# Side-chain substitutions in a minibinder against an IstB ATP-binding domain

The target was an IstB ATP binding domain-containing protein from the Terrabacteria group.

Target sequence: MTTKNTSTASPTEPQSPAAVSVDQQLRGHLATLKLDAAAQALPGVLQTATDEAWTMTQALEHLLAIEVDATDARRLAGRLRFACLPTTATLDSFDYDAAPGVDAALVRELGTCAYLESATNVLLVGPPGTGKTHLAVGLAHAAAHAGYRTYVTTAADLAARCHKAAIEGRWATTMRFFAGPTLLVIDELGYLPLPAEAASPCFRLWRNGI

Starting binder sequence: MIFSFKGKGKANIHILDPENPNLELIDFLIKEYEKQYDELDDDDDEDEKKSLKKIIEVLKEIKKNN

Predicted structure:
Amino acid sequence: MTTKNTSTASPTEPQSPAAVSVDQQLRGHLATLKLDAAAQALPGVLQTATDEAWTMTQALEHLLAIEVDATDARRLAGRLRFACLPTTATLDSFDYDAAPGVDAALVRELGTCAYLESATNVLLVGPPGTGKTHLAVGLAHAAAHAGYRTYVTTAADLAARCHKAAIEGRWATTMRFFAGPTLLVIDELGYLPLPAEAASPCFRLWRNGI
Amino acid sequence: MIFSFKGKGKANIHILDPENPNLELIDFLIKEYEKQYDELDDDDDEDEKKSLKKIIEVLKEIKKNN
């Protein structure tokens, strides 16, 4: 048993019982704190730190970076599921040659997501087939990747939810849902008439984002 | 055409088909944007006022044609 640490131990040799106990406790603490990616990565990180003679700071940074990356991936996946993106359209895949009336410089500026830090309205006006939905979905995709809560809907879905909310008296819940995202995308705005009792609350949503 | 201007709440993207408009929404947008236009300073917000005036004119033309 030693108990005596040697600087020449290879990765394939057994660790001392005290070192194994500390490693097990550390992995247990990470799991208790819900840092599951770090807990799973810990044995490999410790081995690499030994093999490459990392400082304590380098080992900690590497371990926590693994957990940060896993957390960011889970949060991104959640934002993408919530966004309800109707297609896989992105700004990079947009064909400007097929849509000559589109201001590419403005689209690039909007793609930085800087407009989301202010209460900015974006109107895409044009007949069907002019790339409006592709741009709207591409902007929503970029916003979700940049960390913003984004929701994409249609005027038909919005009208149906507003009608249901009017009938059931659930306006506060419905308004809270649509007011929650940092970016709300509404496609086909002029498509359906709204019932009179729902029109004012729905227009208030449009006012707040328009 | 793409219009970008400051609103009140959170950011929104809206898609409008000028050949099939919701006229109640168009009337609402015209009123709201005229209010914003009147609240802006002619000297300090010149570019924003130009953008609002342009979209108001487009919305009124859509309404006139429907």

All structures here were predicted, and every effect on binding was computed from them rather than measured.

## The second strand and the loop before it

Step 1 evaluated K8Y, and the resulting binder was predicted to hold the target about as tightly as the starting design. In the binder's loop, K8 had only grazed target A119, N208 and I210. Y8 made a main-chain hydrogen bond with I210, to no evident benefit, so the starting design remained the template, the design on which the next substitution was made.

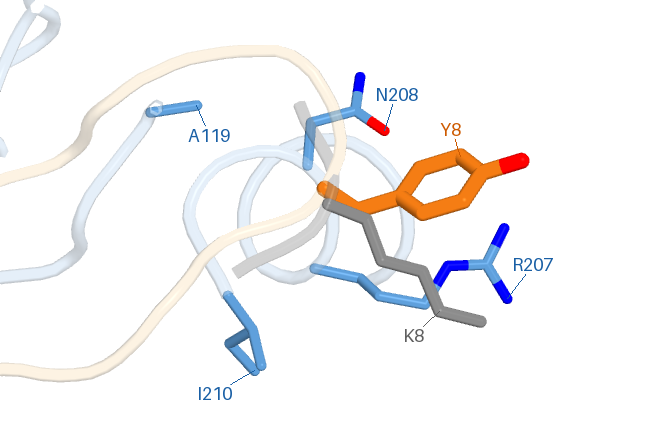
K8Y beside target A119, R207, N208 and I210, with the old side chain in gray, the new one in orange and target residues in blue. Each close-up shows one of several predicted models, with close polar atoms joined by dashes; the discussion ignores those that don't recur across predictions.

In step 2, the H14L variant showed greatly improved predicted binding. Both residues paired the binder's second strand with target V122 and L124. Histidine had also lain against L123, I186 and W206, of which leucine kept only I186 in this model. The gain therefore probably came from removing a polar ring from hydrophobic surroundings, where burying it is costly. H14L was carried forward.

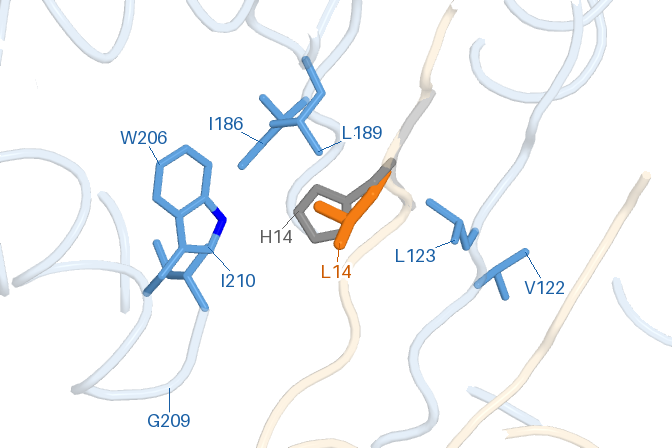
H14L among target V122, L123, I186, L189 and W206.

## The first helix

With F28Y in place in step 3, the modelled binder appeared to underperform the template. F28, on the binder's first helix, had rested against target F203, W206 and R207. Tyrosine lost F203, and the salt bridge from binder E32 to R207 disappeared too. Accommodating the hydroxyl may have shifted the ring and its helix. F28 was kept.

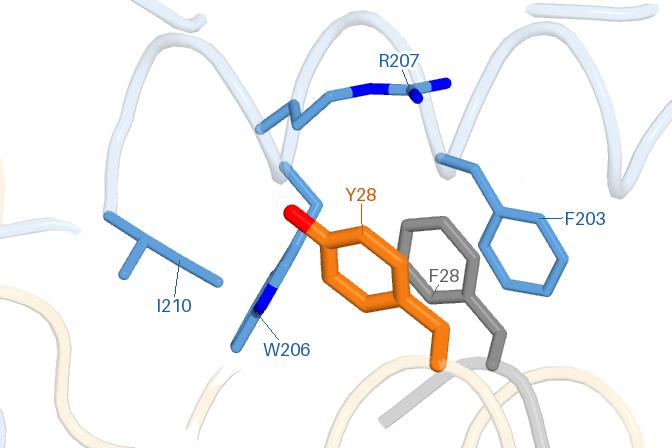
F28Y facing target F203, W206, R207 and I210.

## The ends of the second strand

Step 4 made L16A, and recognition of the target was predicted to deteriorate. Alanine preserved the main-chain hydrogen bonds to target L124 and G126, so the contacts did not explain the loss, although a methyl group buries less nonpolar surface than leucine does. The template kept L16.

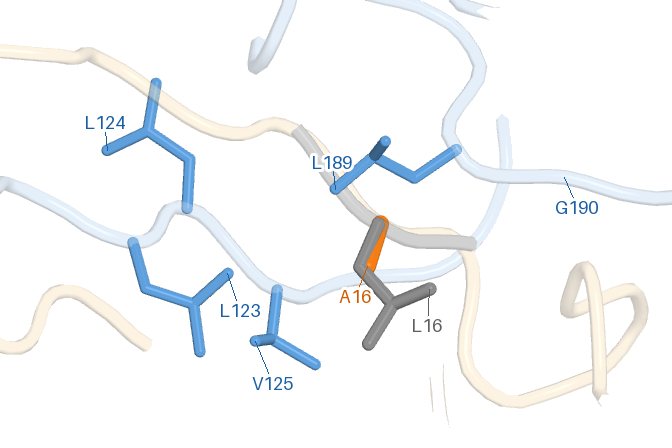
L16A near target L123, L124, V125, L189 and G190.

Step 5 evaluated A11L, and the result was a far looser predicted binder than the template. Binder A11 had tucked its methyl group against target Y115 and L116 while its backbone paired with T182 and L184. Leucine lost all of this and merely brushed N121 and L184. The likely reading was that a larger side chain did not fit and pushed this end of the strand away. A11 stayed.

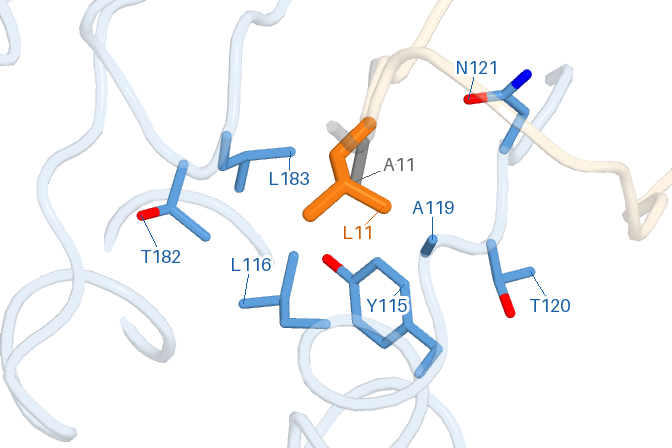
A11L with target Y115, L116, A119, N121 and T182.

## The first strand and nearby positions

In step 6, the F5Y variant showed much stronger computed binding. Either ring lay against target N121, with the binder's first strand hydrogen-bonded to that residue's backbone. Farther away, binder M1, E19 and L25 picked up target V125, P127 and L192, respectively, while L25 left F203 and binder N20 left Y191. The hydroxyl may have suited the polar surroundings of an asparagine, but no new local bond accounted for so large a gain. F5Y joined the template.

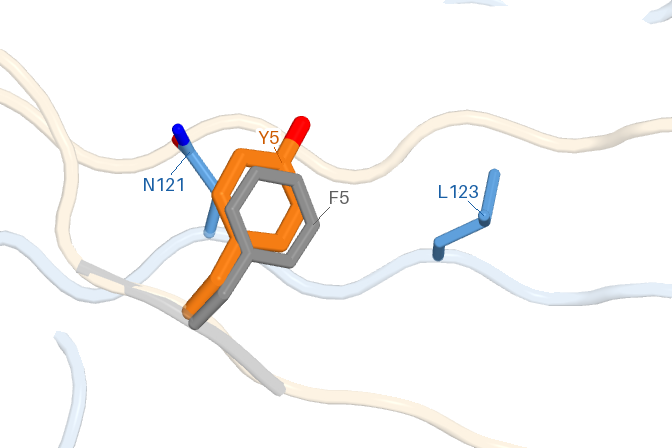
F5Y beside target N121 and L123.

With Y5F+K10P in place in step 7, the binder was predicted to fall far short of the template. F5 retained the contacts with target N121, and P10, in the binder's loop, touched T182 as well as lysine's partner A179. Undoing the favorable tyrosine could have been enough to explain the drop, so the effect of proline's stiffer backbone remained unknown. Neither substitution was kept.

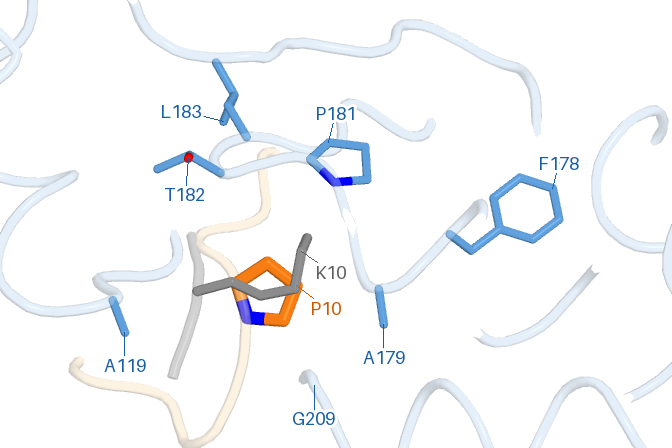
K10P near target F178, A179, P181 and T182.

Step 8 made F3I+L52I, and predicted recognition of the target improved. I3 kept the first strand's main-chain pairing with target L123 but gave up the phenyl ring's contacts with L123 and V125. Position 52, in the binder's second helix, had no persistent target contact before or after. Elsewhere, binder I15 gained a backbone hydrogen bond with target E188, and binder L25 regained F203. Isoleucine's preference for strands may have helped at position 3, but neither substitution was tested alone. Both entered the template.

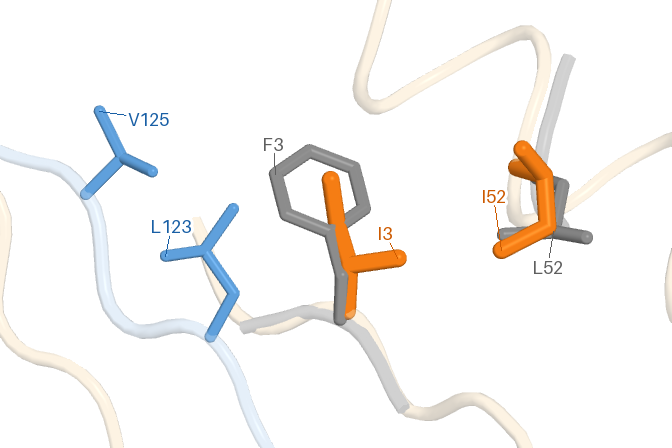
F3I+L52I, shown with target L123 and V125.

Step 9 evaluated Y5M+N12V, which gave a much looser binder in the prediction. M5 kept the backbone pairing with target N121 but lost the ring's packing against it. On the binder's second strand, V12 added contact with target W206 while giving up asparagine's side-chain hydrogen bond to N121. Both changes thus reduced contact with N121, a plausible cause, though the loss could not be assigned to either. The template was unchanged.

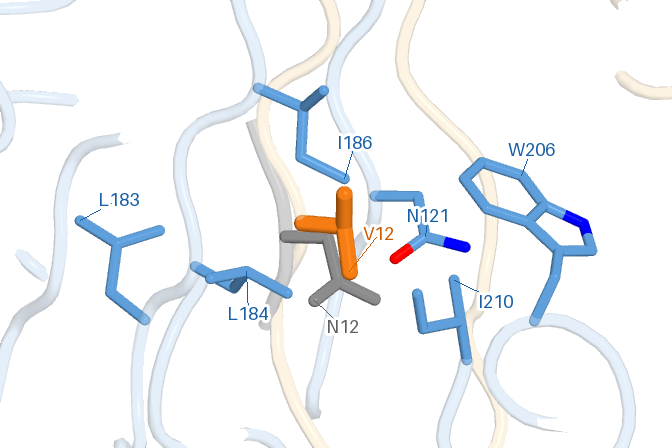
N12V among target N121, L184, I186, W206 and I210.

## Along the second strand

In step 10, the I13M variant showed essentially unchanged predicted binding. Binder I13 had sat among target L124, L139, L183 and V185. Methionine kept the strand pairing, left L183 and reached Y115, V122 and A136, while binder A11 slipped off target L116. This hydrophobic pocket seemed to accept either shape without rewarding the longer reach, and I13 was retained.

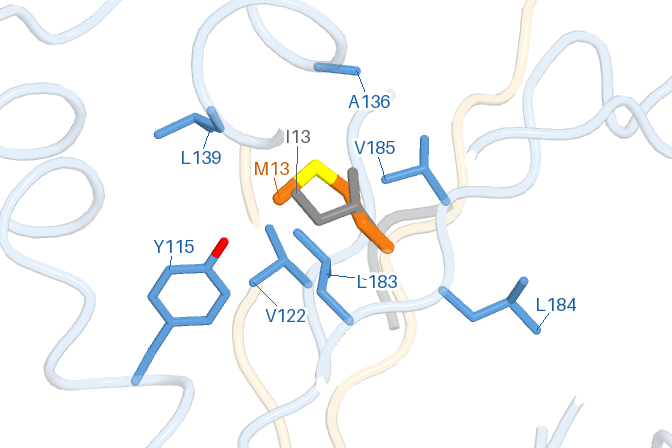
I13M surrounded by target Y115, V122, A136, L139, L183 and V185.

With I15K in place in step 11, the modelled binder underperformed the template by a wide margin. I15 had packed against target K132, A136 and D187. Lysine kept these neighbors and added a hydrogen bond to T133 and a salt bridge with D187, but lost the backbone bond to E188. The new polar contacts probably did not repay the cost of partly burying a charge next to the like charge of K132. The substitution was dropped.

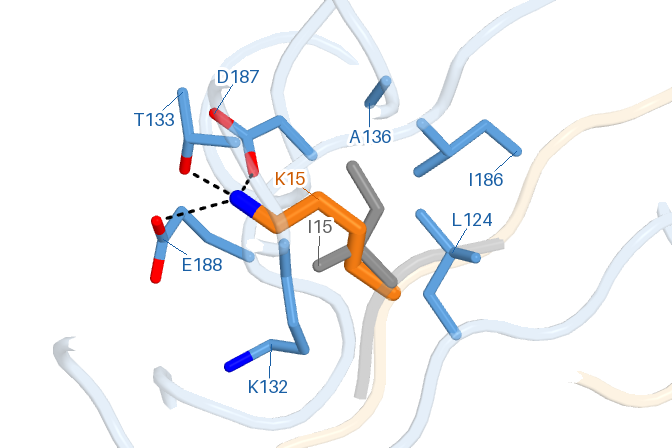
I15K with target K132, T133, A136, D187 and E188.

Step 12 made A11V+E19R, and recognition was predicted to deteriorate sharply. Unlike leucine, V11 preserved alanine's backbone pairing and packing, and it also touched target A119, T120 and L183. In the binder's loop, R19 settled against target P127 and P128, which glutamate had only skimmed. Binder N12 lost its side-chain hydrogen bond to target N121, as it had with A11L. That hinted again at crowding around position 11, although the charge reversal at 19 could also have been responsible. Neither was carried forward.

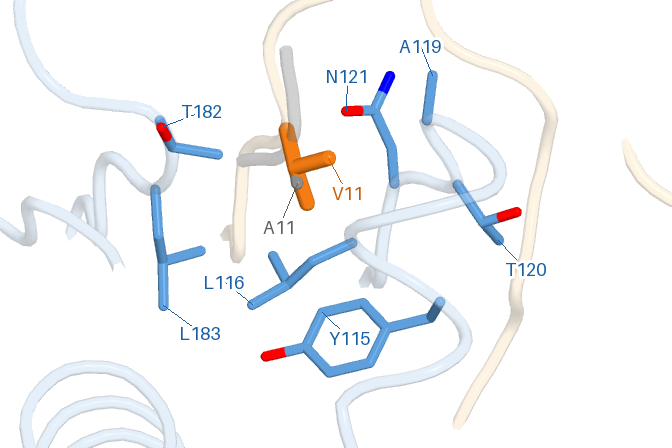
A11V beside target Y115, L116, A119, T120 and L183.

Step 13 evaluated N12L, and the binder was computed to be about as tight as the template. Leucine traded the side-chain hydrogen bond to target N121 for packing against N121 and L184, keeping the backbone bonds and the contact with I210. That hydrogen bond was apparently dispensable when packing replaced it, so its loss alone was a weak explanation for the earlier drops. N12 stayed.

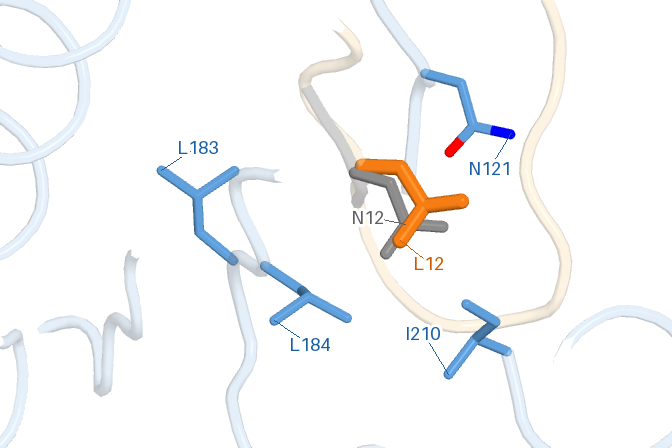
N12L near target N121, L183, L184 and I210.

## Strand ends and the connecting loop

In step 14, the M1S+G7N variant showed greatly reduced predicted binding. At the binder's N terminus, serine kept methionine's backbone pairing with target V125. In the loop, N7 kept glycine's bond to A119, and added contact with N121 and a hydrogen bond to the G209 backbone. These contacts did not explain the loss. The loop may have needed glycine's conformational freedom, but M1S could not be excluded. Both were discarded.

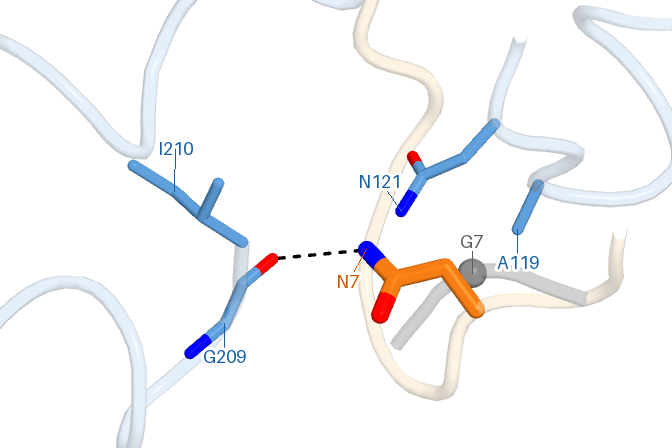
G7N with target A119, N121, G209 and I210.

With L16I in place in step 15, the binder fell well below the template in predicted binding. Isoleucine kept the strand's backbone bonds and the contact with target L189, but leaned on L123 instead of V125. Binder E24 and L25, on the first helix, also lost target F203. Together with L16A, this suggested that the site favored leucine's particular length and branching. L16 was retained.

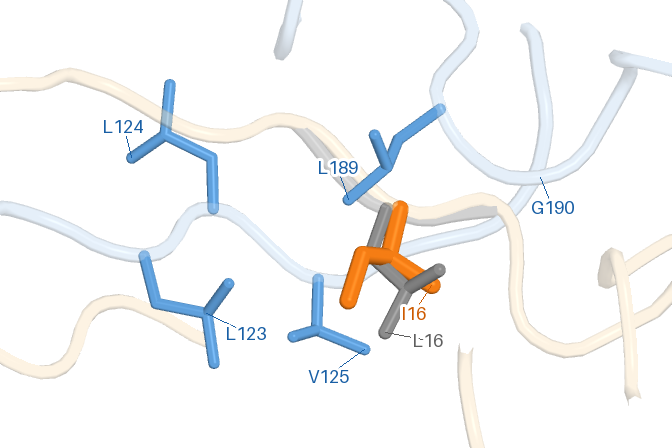
L16I among target L123, L124, V125, L189 and G190.

## The interface as a whole

The best design was the template from step 8, carrying F3I+F5Y+H14L+L52I. It was predicted to bind far better than the starting design, and its interface was modelled with confidence.

Final binder sequence: MIISYKGKGKANILILDPENPNLELIDFLIKEYEKQYDELDDDDDEDEKKSIKKIIEVLKEIKKNN

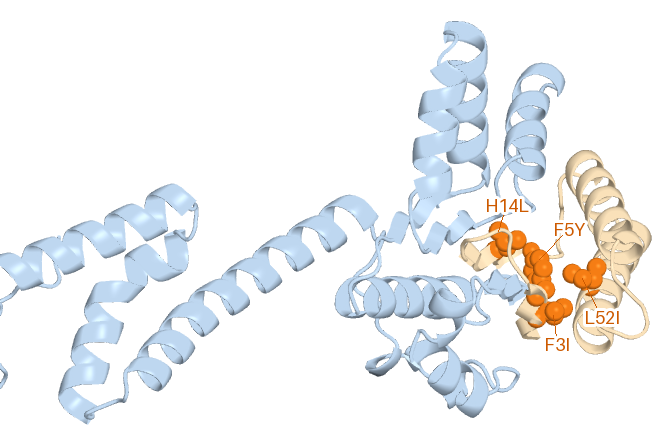
The final complex, with the target in pale blue, the binder in pale orange and the side chains that differ from the start as orange spheres.

The predictions favored a binder that paired its strands with the target's. The first strand ran along target N121 to V125, and the second lay between target V122 to G126 and T182 to L189. On the second strand, they favored a small alanine at 11, isoleucine or methionine at 13, isoleucine at 15, and leucine at 14 and 16. In the final model, binder L14 touched target L123, I186 and W206. Binder position 12 accepted asparagine or leucine.

Elsewhere on the binder, the predictions preferred tyrosine at 5, against target N121, and phenylalanine at 28, against target F203, W206 and R207. Isoleucines at 3 and 52 were supported only as a pair.

They argued against bulk at binder position 11, histidine at 14, lysine at 15, a shortened or β-branched side chain at 16 and a hydroxyl on the ring at 28, and against changing M1 and G7 together to serine and asparagine. A side chain whose size and polarity suited its site appeared to matter more to predicted binding than one that simply made more contacts.